# Side-chain replacements in a minibinder against thiamine-phosphate synthase

The target was thiamine-phosphate synthase from Oxalobacteraceae, an enzyme of thiamine biosynthesis.

Target sequence: MPVCLNEALLKKDEESMKGLYIVTPDWDDTAKMVEVTEKALKGGAEIVQYRHKTAGPQLRLEQAKALQAVCKKYNKPFIINDYVDLCLELDADGIHVGGMDAPVKKVRAAVGPDKIVGASCYGDLNLARSATHDGATYVAFGGFYPSRVKKYPVTTPLDIVSEWKKEQPDMPVCVIGGMDVEKGAPLVAKGAEMVAVVSGVYFQDDPEAAAREFVKLFK

The site consisted mostly of loops, including the target's stretch from G142 to T156, its Y122–D124 segment, and the basic residues R51 and K53. A few strand residues and the helical L127 completed it. The binder was a 94-residue minibinder that approached the site with its first two helices and the loop between them.

Starting sequence: MSKEDLLMLLNYIEAFKNGELGKFDGDIDNARYYIHKFLKAAKEKGIIINEEGIREYARKEIRKNVPEASDEEVEDLVDSFIKLLRKLGFEKYL

Here is the predicted structure of the unmutated complex.
Amino acid sequence: MPVCLNEALLKKDEESMKGLYIVTPDWDDTAKMVEVTEKALKGGAEIVQYRHKTAGPQLRLEQAKALQAVCKKYNKPFIINDYVDLCLELDADGIHVGGMDAPVKKVRAAVGPDKIVGASCYGDLNLARSATHDGATYVAFGGFYPSRVKKYPVTTPLDIVSEWKKEQPDMPVCVIGGMDVEKGAPLVAKGAEMVAVVSGVYFQDDPEAAAREFVKLFK
Amino acid sequence: MSKEDLLMLLNYIEAFKNGELGKFDGDIDNARYYIHKFLKAAKEKGIIINEEGIREYARKEIRKNVPEASDEEVEDLVDSFIKLLRKLGFEKYL
């Protein structure tokens, strides 16, 4: 008989590819990062990604270990950004990569058939098609809403989500980029399973309450 | 490079000019993505990837897709683009 842990991981993968997906900011204070992450998990965050663009290897390992422990406490998937070696060392639940940085096929080969592999696909269906073919567990689209500068009226069309779901109904979609609840709502309505957030949770006075508001999108 | 892709890149160049790039989730990653698309398109057109080639291709693409821009506005965007490339770690192409 398969062990109970294997069944929990399979169910977790099915359920964990839906909901509020929080991504850490570039904070050096591990205690603060853990504290805010735990508050967001209490508020209903379903997936956590450790990301830190400027950390050195010692800080990355320290922070990833601490966040993994919190995710295990809440039984939620823990995803490493970029660093395959760190994902393997910690036996994290998955890895997320930029579609321009590392081939999804090579990442899938390195982490094995059972780990979550997420791929950034921006506003590009061809990247999503390649990532899916090459073994991604989910694809991520962004650029839907302009940042603070809106001189040229162009964005990723919201319909990329519904178009993708028609083409690949079983491939989970994560949406990211300046998300708040109002901006996330139409994307979830078009079929996005996940909304990824950094500042909309981590930079809030009450991260638990902020997370609860995002969770309402998925009821 | 499609018109939409160029205009996306130009919005990130404008955000950079205004000191706003890096203040929203994922905007630097998106800027890098559109820079890579620009460089790919330039290579496909046979442009030698150096500062002069990048400037010339950028001018051509801006004039094509923003025909209302003055020569002064075009050069300002091109200069700002070169500064953005240095800021984001693309200086090896310059």
């Amino acid at each position: 008989m398969p062990v109970c842990l294997n069944e929990a991981l399979l169910k977790k993968d099915e359920e964990s590819m839906k909901g509020l997906y929080i991504v850490t900011p570039d904070w050096d204070d591990t205690a603060k990062m853990v504290e805010v992450t735990e508050k967001a998990l209490k508020g209903g965050a379903e997936i956590v990604q450790y990301r830190h663009k400027t950390a050195g290897p010692q800080l990355r390992l320290e922070q990833a270990k601490a966040l993994q422990a919190v995710c295990k406490k809440y039984n939620k998937p823990f995803i490493i950004n970029d660093y395959v070696d760190l994902c393997l060392e910690l036996d994290a639940d998955g890895i997320h990569v930029g579609g321009m940085d590392a081939p999804v096929k090579k990442v899938r080969a390195a982490v094995g058939p059972d780990k979550i592999v997420g791929a950034s696909c921006y506003g590009d269906l061809n990247l999503a098609r390649s990532a899916t073919h090459d073994g991604a567990t989910y694809v991520a689209f962004g650029g839907f809403y302009p940042s603070r500068v809106k001189k040229y009226p162009v964005t990723t069309p919201l319909d990329i989500v519904s178009e993708w779901k028609k083409e690949q109904p079983d491939m989970p979609v994560c949406v990211i980029g300046g998300m708040d609840v109002e901006k996330g709502a139409p994307l979830v309505a078009k079929g996005a399973e996940m909304v990824a957030v950094v500042s909309g949770v981590y930079f809030q006075d009450d991260p638990e309450a902020a997370a609860r508001e995002f969770v309402k999108l998925f009821k | 490079m499609s018109k939409e892709d160029l205009l996306m890149l130009l919005n990130y160049i404008e955000a950079f000019k205004n000191g706003e790039l890096g203040k929203f989730d994922g905007d630097i990653d998106n800027a890098r993505y559109y820079i890579h698309k620009f460089l790919k398109a330039a290579k496909e057109k046979g442009i030698i990837i150096n500062e002069e080639g990048i400037r010339e291709y950028a001018r051509k693409e801006i004039r094509k897709n923003v025909p209302e821009a003055s020569d002064e506005e075009v050069e300002d965007l091109v200069d700002s683009f070169i500064k953005l490339l240095r800021k984001l770690g693309f200086e090896k192409y310059l």

All structures and binding effects described here were computed, not measured. Each variant was built on, and compared with, the best design so far, called the template. Replacements always refer to binder residues.

## R32K

The predicted effect of R32K on target engagement was negligible, and the template was kept. Neither arginine nor lysine made a persistent target contact from this position in helix 2, and the positive charge was conserved.

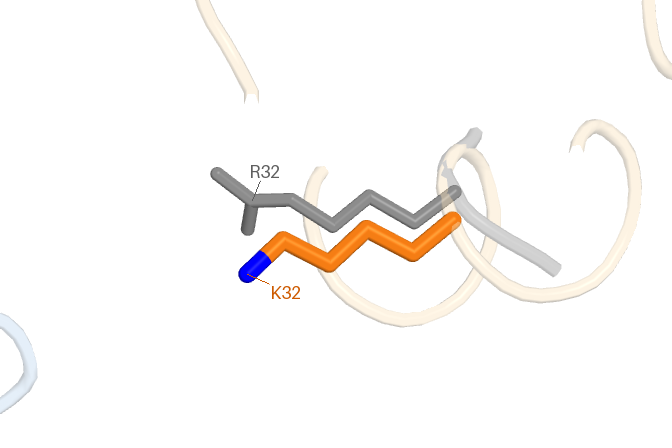
R32K, with no target residue near enough to draw; close-ups show old side chains in gray, new ones in orange and target residues in blue. Throughout, dashed lines are the polar contacts of just the one model drawn; some don't hold up in repeat predictions, and the text doesn't count them.

## N18T

The binder with N18T was expected to bind about as avidly as the template, which stayed in place. N18, in helix 1, had rested against the target's V149. Threonine lost that contact, suggesting that it contributed little.

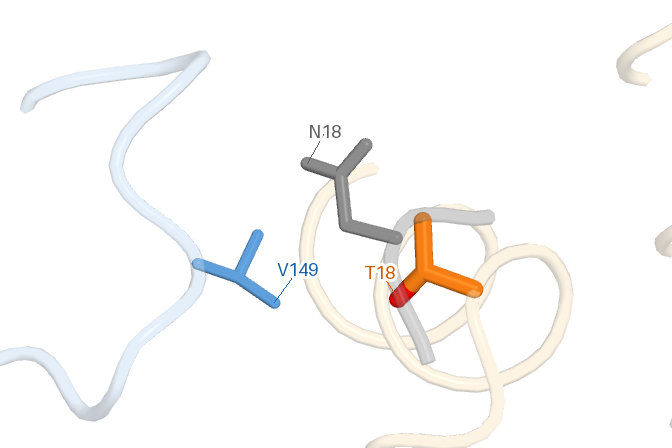
N18T beside the target's V149.

## L10V

In silico, L10V lowered affinity and was not carried forward. Both side chains packed from helix 1 against the target's Y152, although the binder's E20 lost contact with the target's V149 in the variant. Valine is shorter and less favorable in helices, so it may have supported the aromatic ring less well.

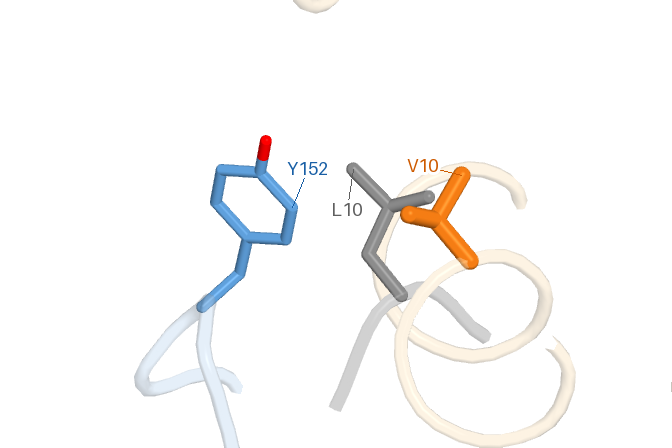
L10V beside the target's Y152.

## N30H/Y33R

N30H/Y33R sharply reduced predicted engagement and was discarded. In helix 2 of the template, N30 only grazed the target's Y122 and G143, while Y33 packed against Y122 and L127 and hydrogen-bonded to D124. The variant could not be placed reliably on the target, so its contacts were unknown. Losing the tyrosine ring was a plausible cause, but histidine could also have contributed.

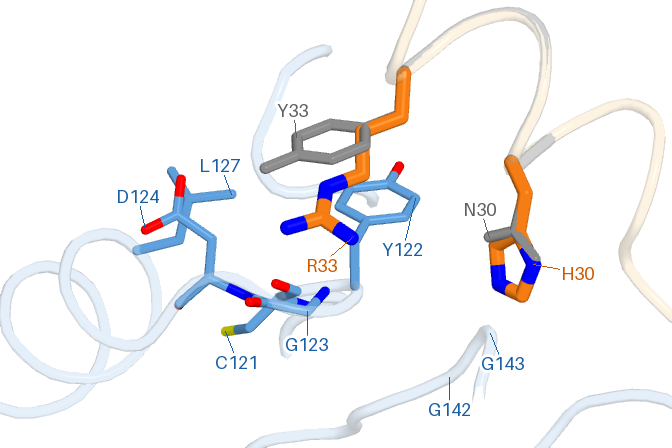
N30H/Y33R laid onto the template's pose, near the target's Y122, D124, L127 and G143.

## N11D/E20K

The binder with N11D/E20K was predicted to bind far less avidly, and the template was retained. N11, in helix 1, had packed on the target's Y152 and hydrogen-bonded to its backbone. The loop residue E20 had formed a salt bridge with the target's R148 and touched V149.

No dependable pose emerged for this variant either. Aspartate lacks asparagine's hydrogen-bond donor, and lysine would bring a like charge toward R148, so either change might have been responsible.

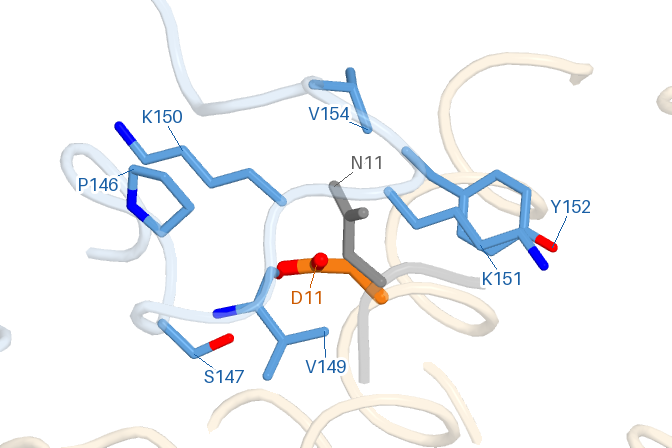
N11D beside the target's loop, including K150, K151 and Y152.

## I28E/N30M

In silico, I28E/N30M raised affinity greatly and became the template. Both positions lay in helix 2. I28 had made no lasting target contact, whereas E28 formed a salt bridge with the target's K53. M30 packed against the target's Y122 and G142, where asparagine had made only glancing contact. Elsewhere, the binder's D25 gained contact with the target's I176, and its E4 lost contact with V154.

An acid facing a lysine and a flexible nonpolar chain against an aromatic ring both made chemical sense, but their contributions were not separated.

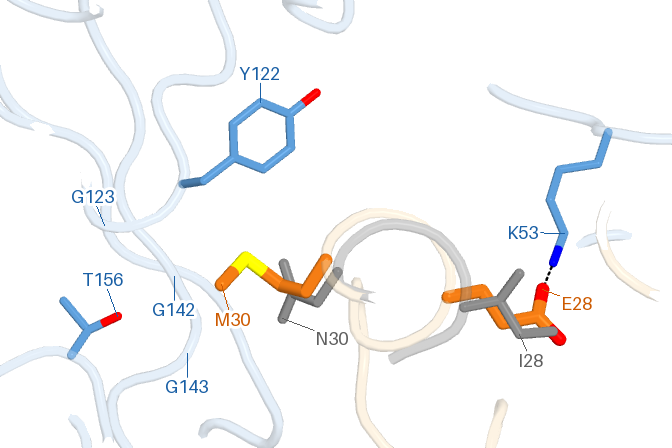
I28E/N30M among target residues including K53, Y122 and G142.

## E28W/D29Y

The modelled effect of E28W/D29Y was a large drop in engagement, so neither replacement was kept. The template's E28 and D29 had formed salt bridges with the target's K53 and R51, respectively. W28 only brushed K53, Y29 packed on the target's Y122 instead, and the binder's D25 lost contact with I176. The new aromatic packing apparently could not make up for removing both acids from this basic patch.

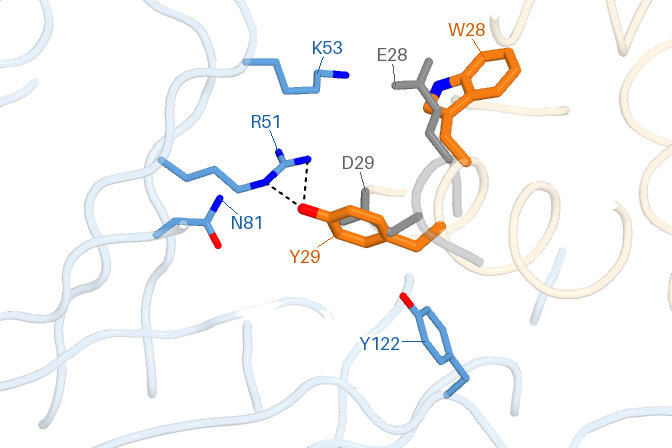
E28W/D29Y near the target's R51, K53, N81 and Y122.

## M8W/Y33F

The binder with M8W/Y33F was expected to bind much less avidly and was set aside. M8, in helix 1, had packed against the target's V154 and T155, but tryptophan scarcely reached V154. F33 preserved the tyrosine's packing on the target's M100, Y122 and L127 but lacked the hydroxyl that bonded to D124.

Other contacts shifted too. The binder's A15 and D27 gained packing and a salt bridge, respectively, with the target's R148. Its N18 and E20 left V149, and its D25 lost a hydrogen bond to S199. The decline could not be assigned to either replacement alone.

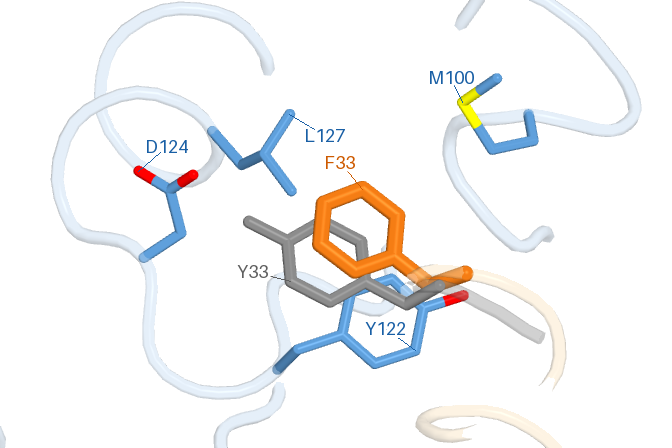
Y33F near the target's M100, Y122, D124 and L127.

## M8P

In silico, M8P lowered affinity, leaving the template unchanged. Proline kept methionine's contact with the target's V154 but not with T155. The binder's D25 also lost its packing on I176 and gained a backbone hydrogen bond with the target's G178. Proline's short reach and its tendency to distort helices were both possible explanations.

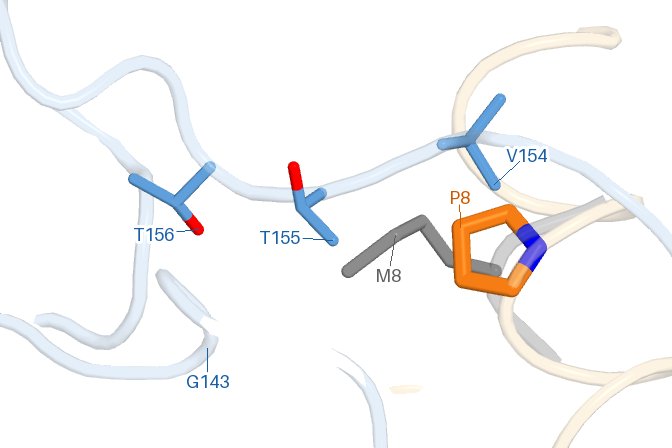
M8P near the target's G143, V154, T155 and T156.

## M8Q/D25E

M8Q/D25E reduced predicted engagement and was not adopted. The polar Q8 touched the target's V154 but missed T155. In the binder's loop, D25 had packed on the target's I176 and V198 and hydrogen-bonded to the V198 backbone and to S199. The longer E25 retained V198 packing and S199 bonding, but gave up I176 and the V198 backbone bond while engaging G178. These substitute contacts apparently did not offset the losses at the two positions.

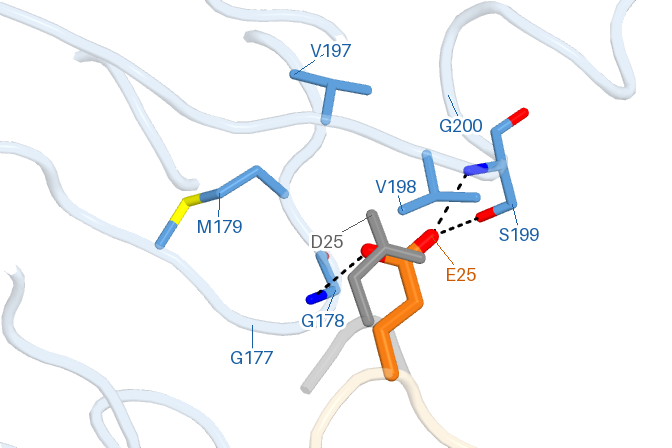
D25E in the M8Q/D25E variant, near the target's G178, V198 and S199.

## M8F/D25E

The binder with M8F/D25E was predicted to bind less avidly, and the template stood. F8 reproduced methionine's contacts with the target's V154 and T155. E25 kept only its packing on V198, with no hydrogen bonds, while the binder's H36 gained one to the target's D101. Glutamate was common to this variant and the previous one, hinting at a poor fit, but it was never tested alone.

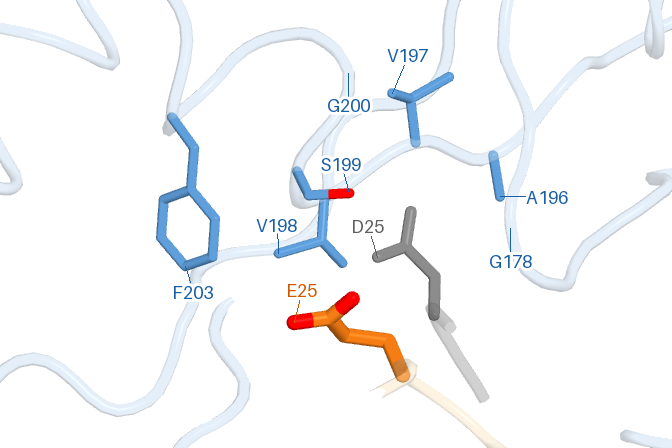
D25E in the M8F/D25E variant, near the target's A196, V198 and S199.

## D29E

In silico, D29E left affinity essentially unaltered and was not carried forward. Glutamate preserved the salt bridge with the target's R51, which seemed to accept either acid. The binder's D25 lost contact with I176 at no evident cost.

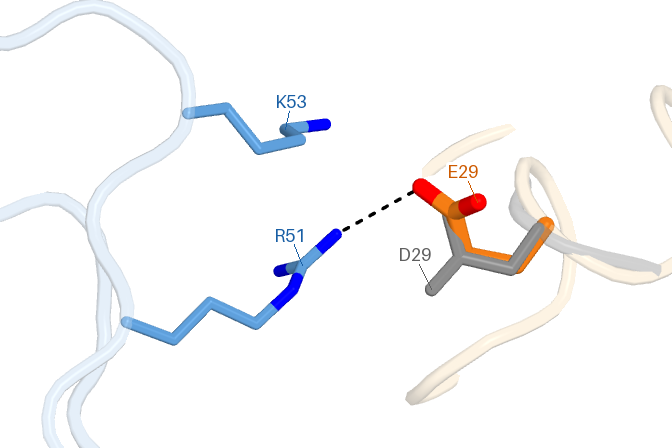
D29E near the target's R51 and K53.

## E14L/K23R

Predicted engagement with E14L/K23R was comparable to that of the template, which was kept. In helix 1, L14 still packed against the target's K151 but could not form glutamate's salt bridge with it. In the loop, K23 had grazed the target's S199, whereas R23 sat near the like-charged R148. Unless the effects offset each other, the K151 salt bridge was probably dispensable.

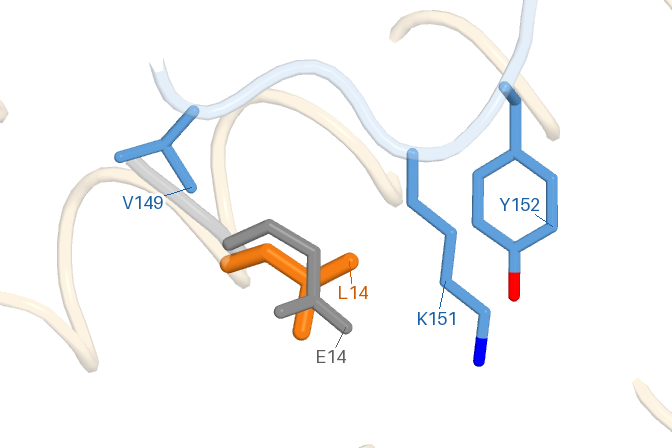
E14L near the target's V149, K151 and Y152.

## L10M

The binder with L10M was expected to bind about as avidly as the template and did not replace it. Methionine packed on the target's Y152 as leucine had. The binder's R32 moved near the target's like-charged K53, and its D25 lost contact with I176. Together with L10V, this suggested that position 10 preferred a longer nonpolar chain without a branch next to the backbone.

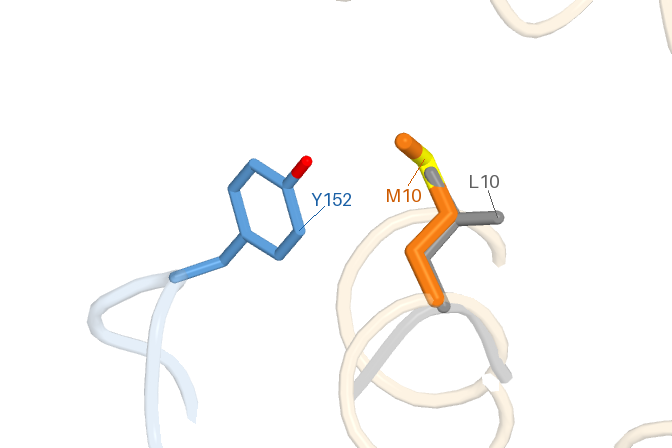
L10M beside the target's Y152.

## D25L

In silico, D25L raised affinity and became the template. Leucine gave up aspartate's hydrogen bonds to the target's V198 and S199, kept the packing on I176 and V198, and also reached V23 and R51. The binder's F24 gained contact with the target's G177, while its D29 lost the salt bridge with R51.

With valines and an isoleucine lining this pocket, burying leucine was probably more favorable than stripping water from a carboxylate, even a hydrogen-bonded one.

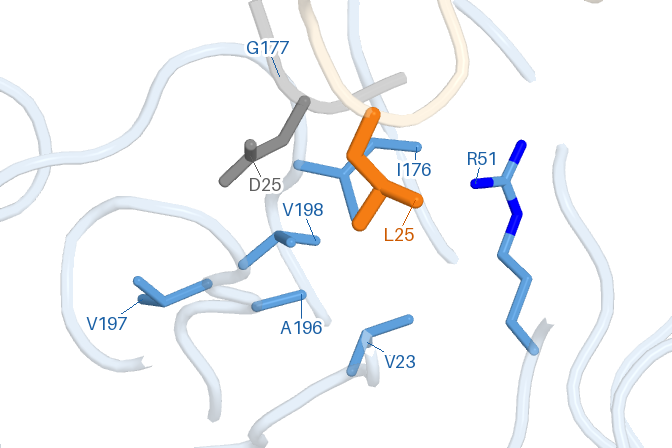
D25L among target residues including V23, R51, I176 and V198.

## The final design

The best design overall carried D25L/I28E/N30M. It had a confidently modelled interface and was predicted to bind far better than the starting design.

Final sequence: MSKEDLLMLLNYIEAFKNGELGKFLGDEDMARYYIHKFLKAAKEKGIIINEEGIREYARKEIRKNVPEASDEEVEDLVDSFIKLLRKLGFEKYL

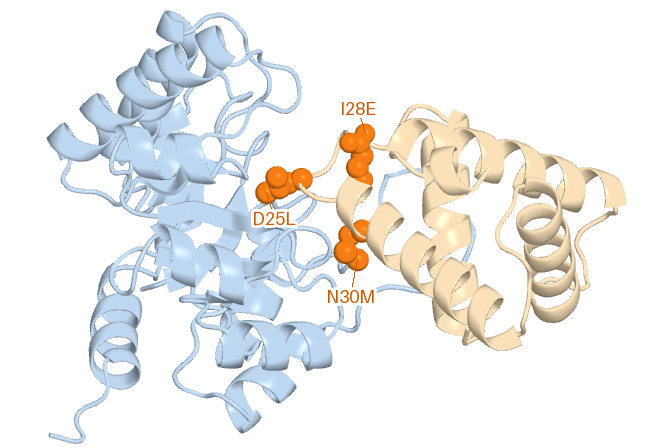
The final complex, with the target in pale blue, the binder in pale orange and side chains that differ from the start as orange spheres.

## What the target wanted from a binder

The predictions favored leucine over an acid at binder position 25, facing the target's V23, I176 and V198, with F24 alongside on P146, S147, G177 and G178. In helix 2, they favored the pairing of glutamate at 28, opposite the target's K53, with methionine at 30, against Y122 and G142. Position 29 accepted either acid, and its salt bridge was absent from the final design. Tyrosine remained the best-supported choice at 33, combining ring packing with a hydrogen bond to the target's D124.

Along helix 1, the predictions favored methionine at 8 against the target's V154 and T155, leucine or methionine at 10 against Y152, and retaining N11 to bond with the loop backbone. Positions 14, 18, 23 and 32 tolerated the replacements tried.

Proline at 8 and valine at 10 each lowered predicted affinity on their own. On evidence from paired changes only, the predictions also argued against aromatics at 28 and 29, replacing Y33, lengthening D25 to glutamate, and combining an acid at 11 with a lysine at 20.